Engineer: How does a nanobody grip a site where exposed hydrophobic side chains lie among arginines, aspartates and serines? The target is the bacterial type IV secretion protein Rhs.

Its sequence is: MKRLFTLLLIALLSASSAYAQRMYDGSGRQVGRVDGERYYDGSGHQIGRVDGSTIYDGSGRQLGRIDGQRVYNSSGSQIGRIDGERLYSGSGYQMGRIDGERIYDGSGRQIGRADGLRRMQMIVYFYFFM

The starting nanobody is: QVQLQESGGGSVQAGGSLTLSCAASGYTLRLYSVGWFRQAPGKENEGVAAITWDGDTITYADSVKGRFTISRDNAKDTVYLRMNSLKPEDTAIYYCASKLGLSLDFSRFRYWGQGTQVTVSS

This is the structural model for those sequences.
């Protein structure tokens, strides 16, 4: 019993710290997290997931997809383009920029900070879940 | 300096109509998904309607379906809420809010206006 509780506690602590991927807004409040292919809001509700190149909302409806440097909505229209650190709309307006862990809008204001996310996860979050 | 500004609020008798507008200063609203929210006296803020920044997805609260219409005019950089068949229960301060992503989860809107009063008398 004592050894089982100790191993369970260590597993819980290890799991909670080992894979934490969190999103914060510009004021430092946690507004989301990522766990594997699944995206969650700040309250822990699933708001979406990724399956291959396709992005789904929390109800399982397709939101869009990312194919190379191009971002598409569920209708198949190109709604974005990725060029280095810069994130563009389908019409060529700069919508934002990702610089390290920081996420900026098109006016240069910091709108978020990622902790532990890969670059593609930050891009998915920008276009679909921010 | 980023700011959302609502307009078009006012008083109307039950059964009447109003159209609210949301515009922004300091950023380009047509690049943002927009939601309308309301707060009646003594009640919690609730989501009313939202539209994605590409215009393809719209959602409504059940209490307003069939009566309210959200729309956007990207040439004018403005989002509208047309409210028809108004009821006294629709009396509230109405807020517009914006976010970047295509998901229309009402819990995730970042930038908020100051609100406009809508009063529906019986």
């Amino acid at each position: 019993m004592k050894r089982l509780f100790t191993l369970l506690l260590i597993a819980l602590l290890s799991a909670s710290s080992a894979y934490a991927q969190r999103m914060y807004d510009g004021s430092g409040r946690q507004v989301g997290r990522v766990d594997g292919e699944r995206y969650y809001d700040g309250s822990g509700h699933q708001i979406g997931r990724v399956d291959g190149s396709t992005i789904y909302d929390g109800s399982g409806r397709q939101l869009g997809r990312i194919d190379g440097q191009r971002v598409y909505n569920s209708s198949g229209s190109q709604i974005g383009r990725i060029d280095g650190e810069r994130l563009y709309s389908g019409s060529g307006y700069q919508m934002g920029r990702i610089d390290g862990e920081r996420i900026y809008d098109g006016s240069g204001r910091q709108i978020g900070r990622a902790d532990g996310l890969r670059r593609m996860q930050m891009i998915v979050y920008f276009y679909f879940f921010m | 300096q980023v700011q959302l500004q609502e307009s078009g609020g006012g008083s109307v008798q039950a059964g009447g109509s109003l159209t609210l507008s949301c515009a922004a200063s300091g950023y380009t609203l047509r690049l943002y998904s927009v939601g309308w929210f309301r707060q009646a006296p003594g009640k919690e803020n609730e989501g009313v309607a939202a539209i994605t920044w590409d215009g393809d997805t719209i959602t409504y609260a059940d209490s307003v379906k069939g009566r309210f219409t959200i729309s956007r005019d990207n040439a004018k950089d403005t989002v509208y809420l047309r409210m028809n068949s108004l009821k006294p229960e629709d009396t509230a301060i109405y807020y517009c809010a914006s976010k970047l992503g295509l998901s229309l989860d009402f819990s995730r809107f970042r930038y908020w206006g100051q609100g406009t009063q809508v009063t529906v008398s019986s």

Analyst: In general, it has to cover nonpolar surface without stranding polar groups away from water or a partner. Every structure and binding outcome here is computed, and none is measured. Numbering runs sequentially along each chain, with no antibody scheme. The starting design has no reliable predicted placement on the target, and each round is compared with the best design so far, the parent sequence.

Engineer: What comes of changing aspartate 105 to arginine and arginine 110 to methionine, both in the binder's CDR3 loop?

Analyst: Computed binding goes up, and this becomes the parent sequence. A defined complex appears, with Met110 resting against the target's Ile111, a good nonpolar match, while Arg105 finds no consistent partner. The replacements arrive together, so neither can take the credit alone.

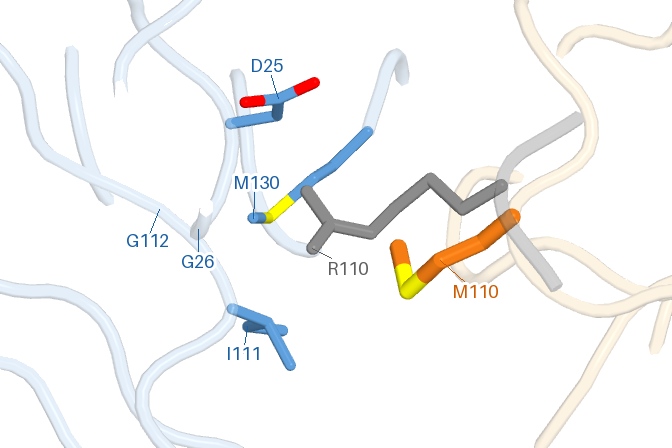
Arginine 110 to methionine, with the old side chain gray, the new one orange and target residues, including Ile111 and Met130, blue. Only one of the repeated predictions is pictured each time, with dashes for its possible hydrogen bonds; the discussion ignores those that don't recur across predictions.

Engineer: And leucine 100 to arginine, also in CDR3?

Analyst: That is predicted to be helpful, and it is carried forward. Leucine lies against the target's Phe126 and Met130. Arginine keeps both contacts, hydrogen bonds to the Phe126 backbone and pairs its own backbone with that of Met130, although the binder's Lys99 loses its bond to the Met130 backbone. Arginine's long stem probably substitutes for leucine while its tip adds a polar anchor.

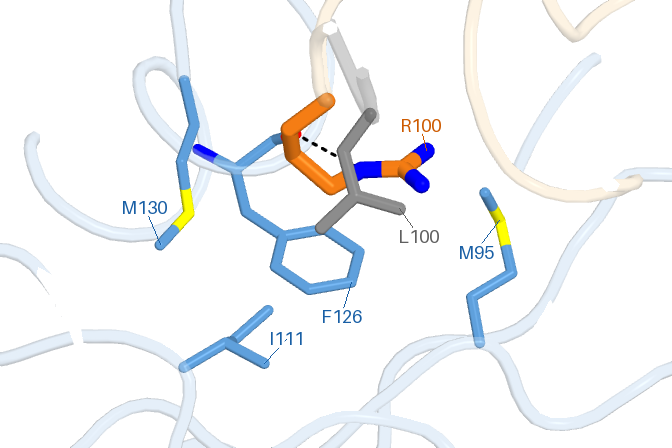
Leucine 100 to arginine beside the target's Met95, Ile111, Phe126 and Met130.

Engineer: What about serine 103 to glycine, further along that loop?

Analyst: The variant is predicted to bind far worse. Ser103 makes a main-chain hydrogen bond with the target's Phe128, and with glycine the nanobody has no dependable pose. Glycine can form the same bond, so its extra flexibility may be the trouble.

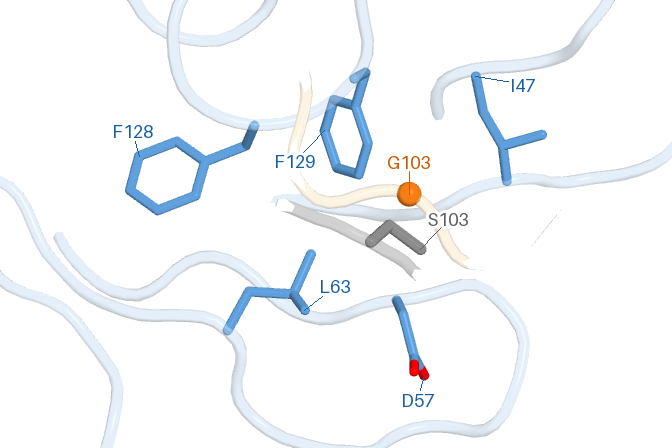
Serine 103 to glycine near the target's Ile47, Leu63, Phe128 and Phe129.

Engineer: How does arginine 108 to asparagine fare in CDR3?

Analyst: Computed binding goes down, so arginine stays. Arg108 only grazes the target's Val31, and asparagine grazes Val31 and Asp41. Such faint contacts do not explain the loss.

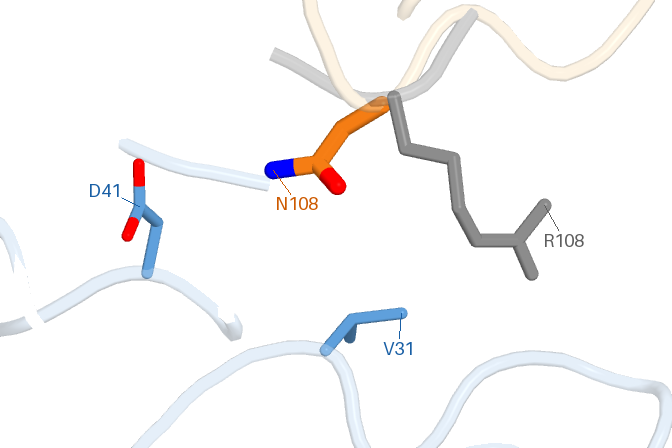
Arginine 108 to asparagine near the target's Val31 and Asp41, with the old binder laid onto the new pose.

Engineer: And tyrosine 111 to glycine, at the end of CDR3?

Analyst: This is expected to be a weaker binder. The binder's Tyr111 brushes the target's Ile111, whereas glycine has no lasting contact, and the binder's Arg100 loses its bond to the target's Phe126 backbone. The ring may help by bracing the loop.

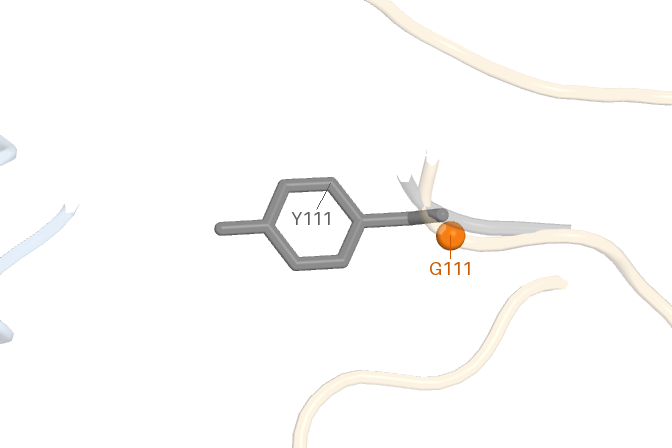
Tyrosine 111 to glycine, with the old binder laid onto the new pose and no target residue close enough to draw.

Engineer: Suppose a round combines arginine 100 to tryptophan with arginine 108 to tyrosine.

Analyst: Computed binding goes down sharply. In the parent sequence, Arg100 holds the target's Phe126 and Met130 while Arg108 skims Val31, but the variant cannot be placed with confidence. A rigid indole may be unable to copy arginine's reach and hydrogen bonding, though the tyrosine could share the blame.

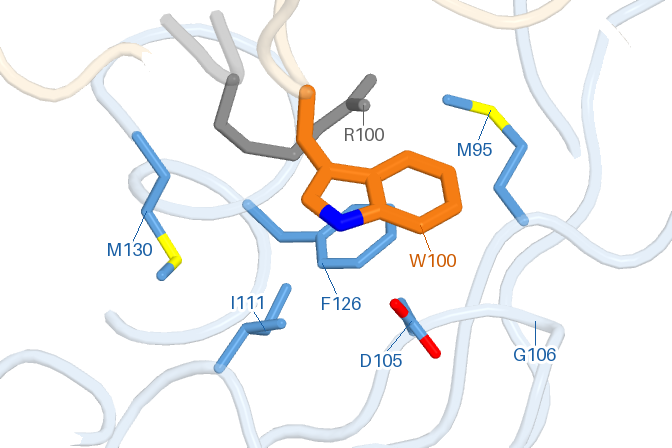
Arginine 100 to tryptophan among the target's Met95, Asp105, Phe126 and Met130.

Engineer: What about lysine 99 to valine with phenylalanine 106 to serine, both in CDR3?

Analyst: The pair is predicted to be very harmful, and no settled complex remains. Beforehand, Lys99 only lightly meets the target's Phe129 and Met130, and Phe106 has no regular partner. These contacts cannot account for so large a drop, which might reflect a change in loop shape.

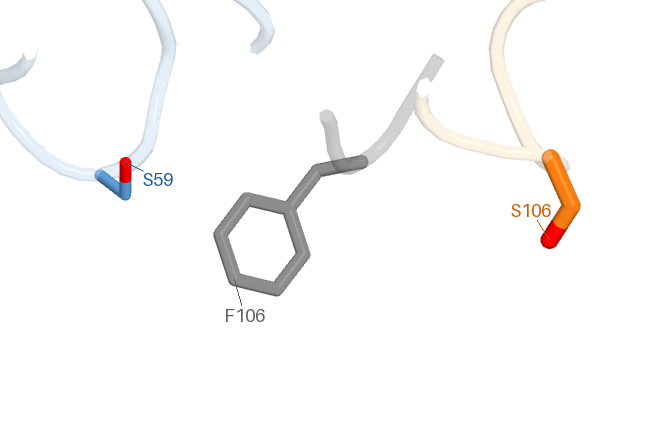
Phenylalanine 106 to serine near the target's Ser59, with the variant laid onto the earlier design's pose.

Engineer: And leucine 31 to glutamine in CDR1, together with serine 103 to aspartate?

Analyst: That design is expected to be a much weaker binder. Leu31 normally sits against the target's Met95 and Ser103 bonds to the backbone of its Phe128, but now the pose is uncertain. Both replacements bring more polar groups toward hydrophobic surface, so either could be responsible.

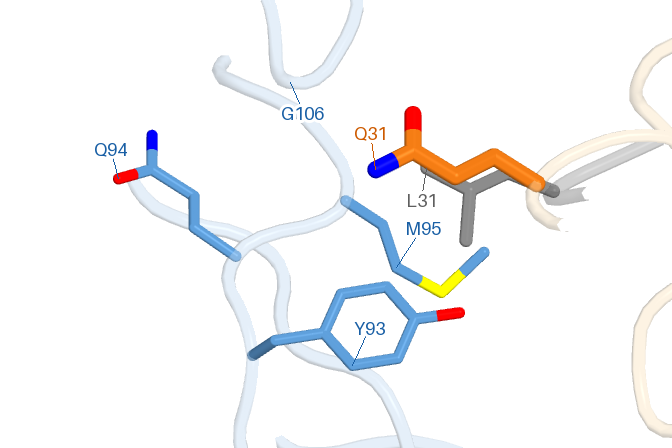
Leucine 31 to glutamine beside the target's Tyr93, Gln94 and Met95.

Engineer: What does phenylalanine 106 to glutamine do alone?

Analyst: Computed binding goes up by a large margin, giving a new parent sequence. Where phenylalanine has no persistent contact, glutamine lightly touches the target's Ile47 and Phe129. That is too little to explain the gain. Perhaps exchanging an unengaged aromatic ring for a polar side chain lets CDR3 settle better.

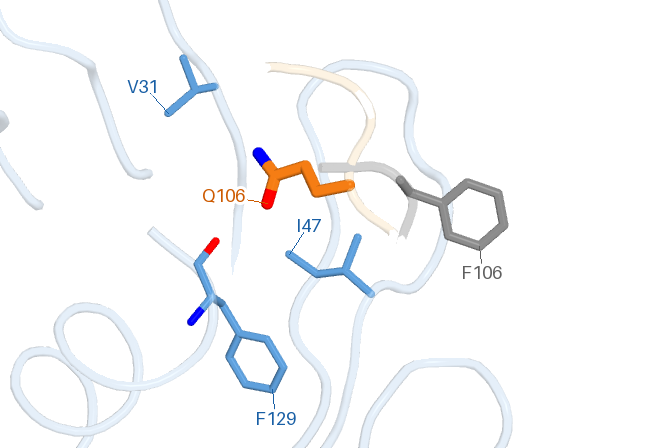
Phenylalanine 106 to glutamine near the target's Val31, Ile47 and Phe129, with the old binder laid onto the new pose.

Engineer: How about tyrosine 32 to tryptophan in CDR1, plus arginine 108 to phenylalanine?

Analyst: It is predicted to bind worse. Tyr32 just reaches the target's Asp105, while tryptophan leans on Ile111. Phenylalanine keeps Arg108's contact with the target's Val31 and removes a positive charge near its Arg29. The binder's Lys99 and Arg100 also gain packing, against target Met130 and Ile111 respectively, but its Leu31 leaves target Met95. That loss may outweigh the gains, although the two replacements cannot be separated.

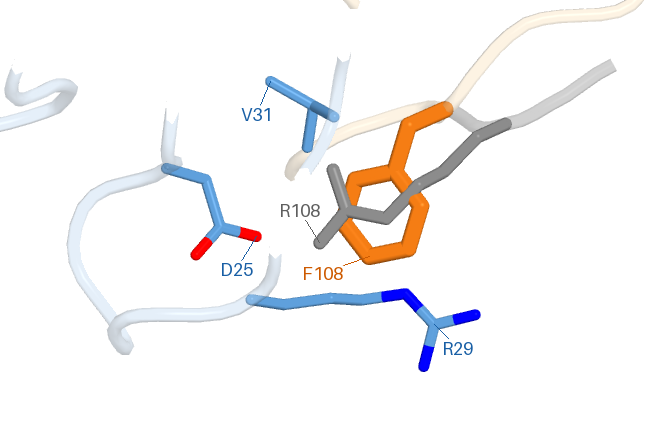
Arginine 108 to phenylalanine beside the target's Asp25, Arg29 and Val31.

Engineer: What happens with arginine 30 to proline in CDR1?

Analyst: Computed binding goes down steeply. Arg30 makes only glancing contact with the target's Tyr93, yet with proline there is no trustworthy pose. Proline restricts the backbone and may distort CDR1, or the arginine may matter in a way its contacts do not show.

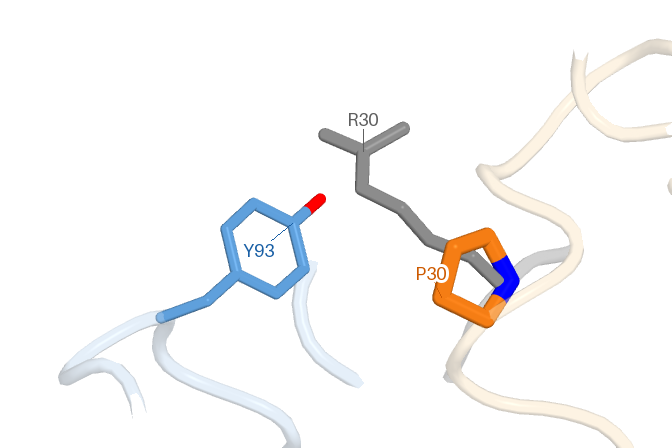
Arginine 30 to proline near the target's Tyr93.

Engineer: And next door, leucine 31 to phenylalanine?

Analyst: The replacement is predicted to be harmless but no real improvement, so the parent sequence stays. The ring keeps leucine's contact with the target's Met95 and adds Tyr93. Meanwhile the binder's Gly26 loses its backbone hydrogen bond to target Arg109, and its Asp54 comes away from target Ile79. The gains and losses plausibly cancel.

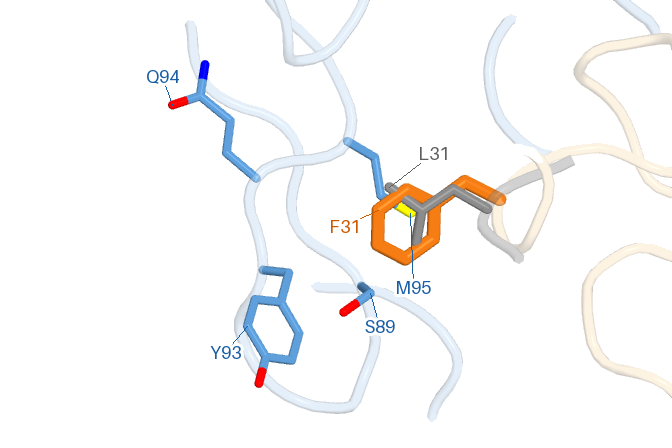
Leucine 31 to phenylalanine beside the target's Ser89, Tyr93, Gln94 and Met95.

Engineer: What does serine 103 to glycine do now that the binder carries Gln106?

Analyst: It is again predicted to bind far worse. This time the pose survives, as does the backbone bond to the target's Phe128. However, serine's packing against target Phe129 disappears, along with the bond from binder Arg100 to target Phe126. A new bond from binder Ser107 to the Phe129 backbone does not make up for it. Serine seems to supply both a small contact and restraint on the loop.

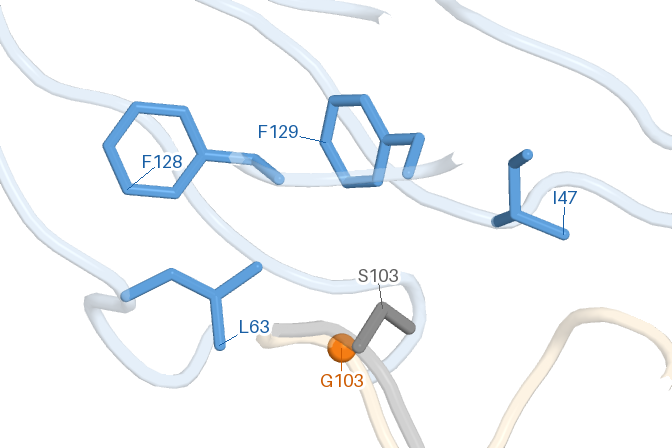
Serine 103 to glycine beside the target's Ile47, Leu63, Phe128 and Phe129.

Engineer: What about arginine 30 to tyrosine?

Analyst: A much weaker binder is expected. Tyrosine gives up arginine's light touch on the target's Tyr93, and the binder also loses the Gly26 bond to Arg109, the Asp54 contact with Ile79 and the Arg100 bond to Phe126. Taken with the proline result, this suggests that Arg30 supports the binding arrangement indirectly.

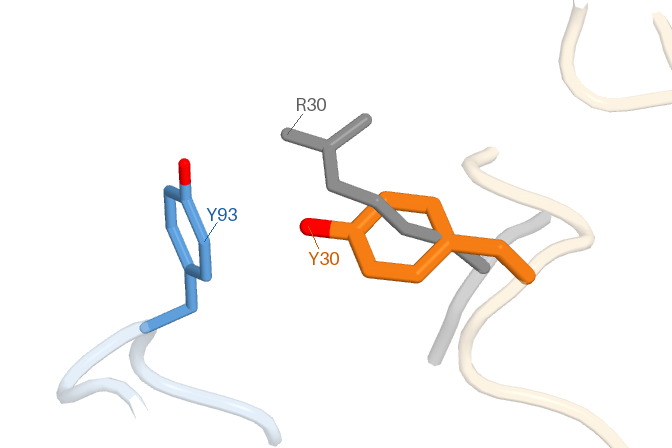
Arginine 30 to tyrosine near the target's Tyr93.

Engineer: Back in CDR3, how does leucine 102 to phenylalanine fare?

Analyst: It is predicted to be strongly harmful. Leu102 nestles against the target's Ile79 and Phe128 and makes main-chain hydrogen bonds with Tyr127 and Phe128. With phenylalanine, no convincing complex forms. The ring is still hydrophobic, so its size or flat shape is the likely problem.

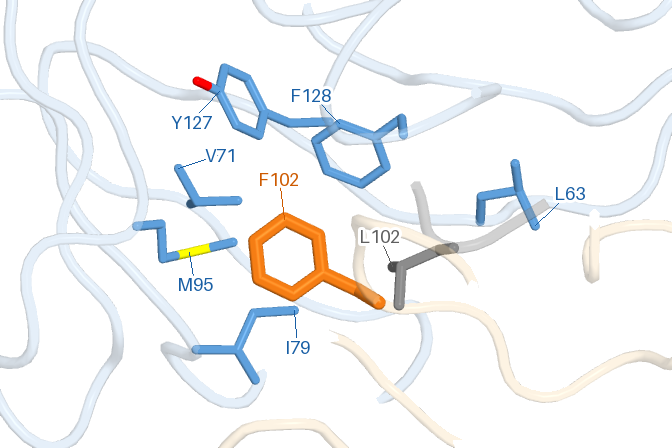
Leucine 102 to phenylalanine among the target's Leu63, Ile79, Tyr127 and Phe128.

Engineer: And leucine 102 to lysine?

Analyst: Computed binding goes far down here too, with no clear placement to preserve leucine's packing or backbone bonds. Lysine would bring a charge against the target's nonpolar Ile79 and Phe128. Together, the two variants suggest that this position needs both hydrophobicity and a close fit.

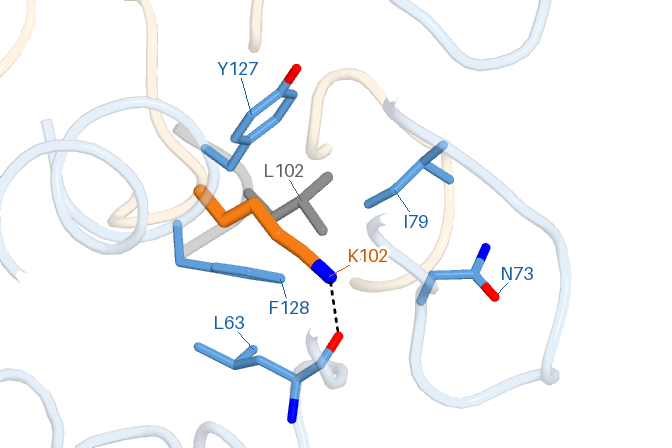
Leucine 102 to lysine among the target's Asn73, Ile79, Tyr127 and Phe128.

Engineer: What follows from leucine 31 to alanine with arginine 100 to alanine?

Analyst: The design is predicted to bind much worse, and its pose is unresolved. Methyl groups probably cannot replace leucine's contact with the target's Met95 or arginine's hold on Phe126 and Met130, though each one's share of the loss is unknown.

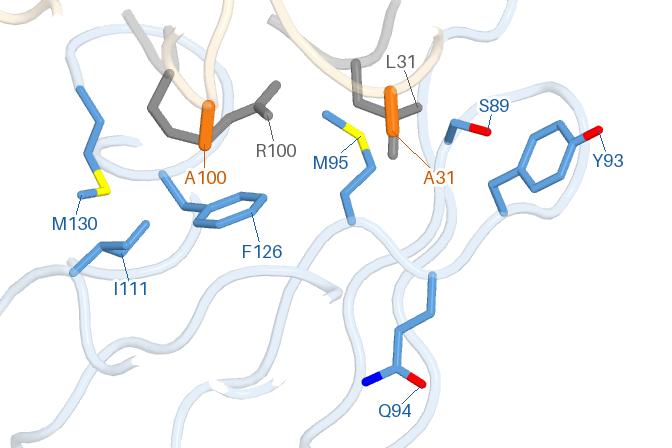
Arginine 100 to alanine and leucine 31 to alanine near the target's Tyr93, Met95, Phe126 and Met130.

Engineer: Which design comes out best overall?

Analyst: The one carrying leucine 100 to arginine, aspartate 105 to arginine, phenylalanine 106 to glutamine and arginine 110 to methionine. It is predicted to bind far better than the start, with a confidently modelled interface.

Its sequence is: QVQLQESGGGSVQAGGSLTLSCAASGYTLRLYSVGWFRQAPGKENEGVAAITWDGDTITYADSVKGRFTISRDNAKDTVYLRMNSLKPEDTAIYYCASKRGLSLRQSRFMYWGQGTQVTVSS

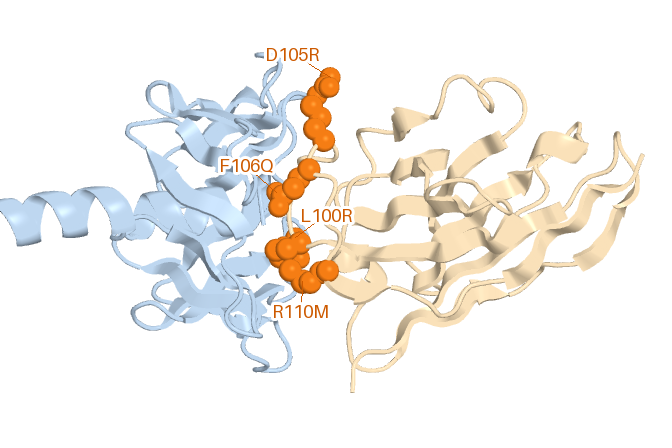
The whole final complex, with the target pale blue, the binder pale orange and side chains that differ from the start as orange spheres.

Engineer: So what does this target want from a binder?

Analyst: The predictions favor a CDR3 whose residues 100 to 103 hydrogen bond to the target's backbone from Phe126 to Met130. That means a long, polar-tipped arginine at 100, the backbone of Gly101, a branched hydrophobic leucine at 102 and a small serine at 103. Nearby, glutamine is strongly preferred to phenylalanine at 106.

In CDR1, they favor keeping Arg30 and placing leucine or phenylalanine at 31 against the target's Met95. In CDR2, Trp53 covers the target's Ile79, Met95 and Tyr127, while binder Asp54 and Asp56 hydrogen bond to target Asn73, though no round tests those positions.

The predictions disfavor glycine at binder positions 103 or 111, a ring or positive charge at 102, and asparagine at 108. They also argue against treating a lightly contacting residue as dispensable, or assuming that more packing means a better design.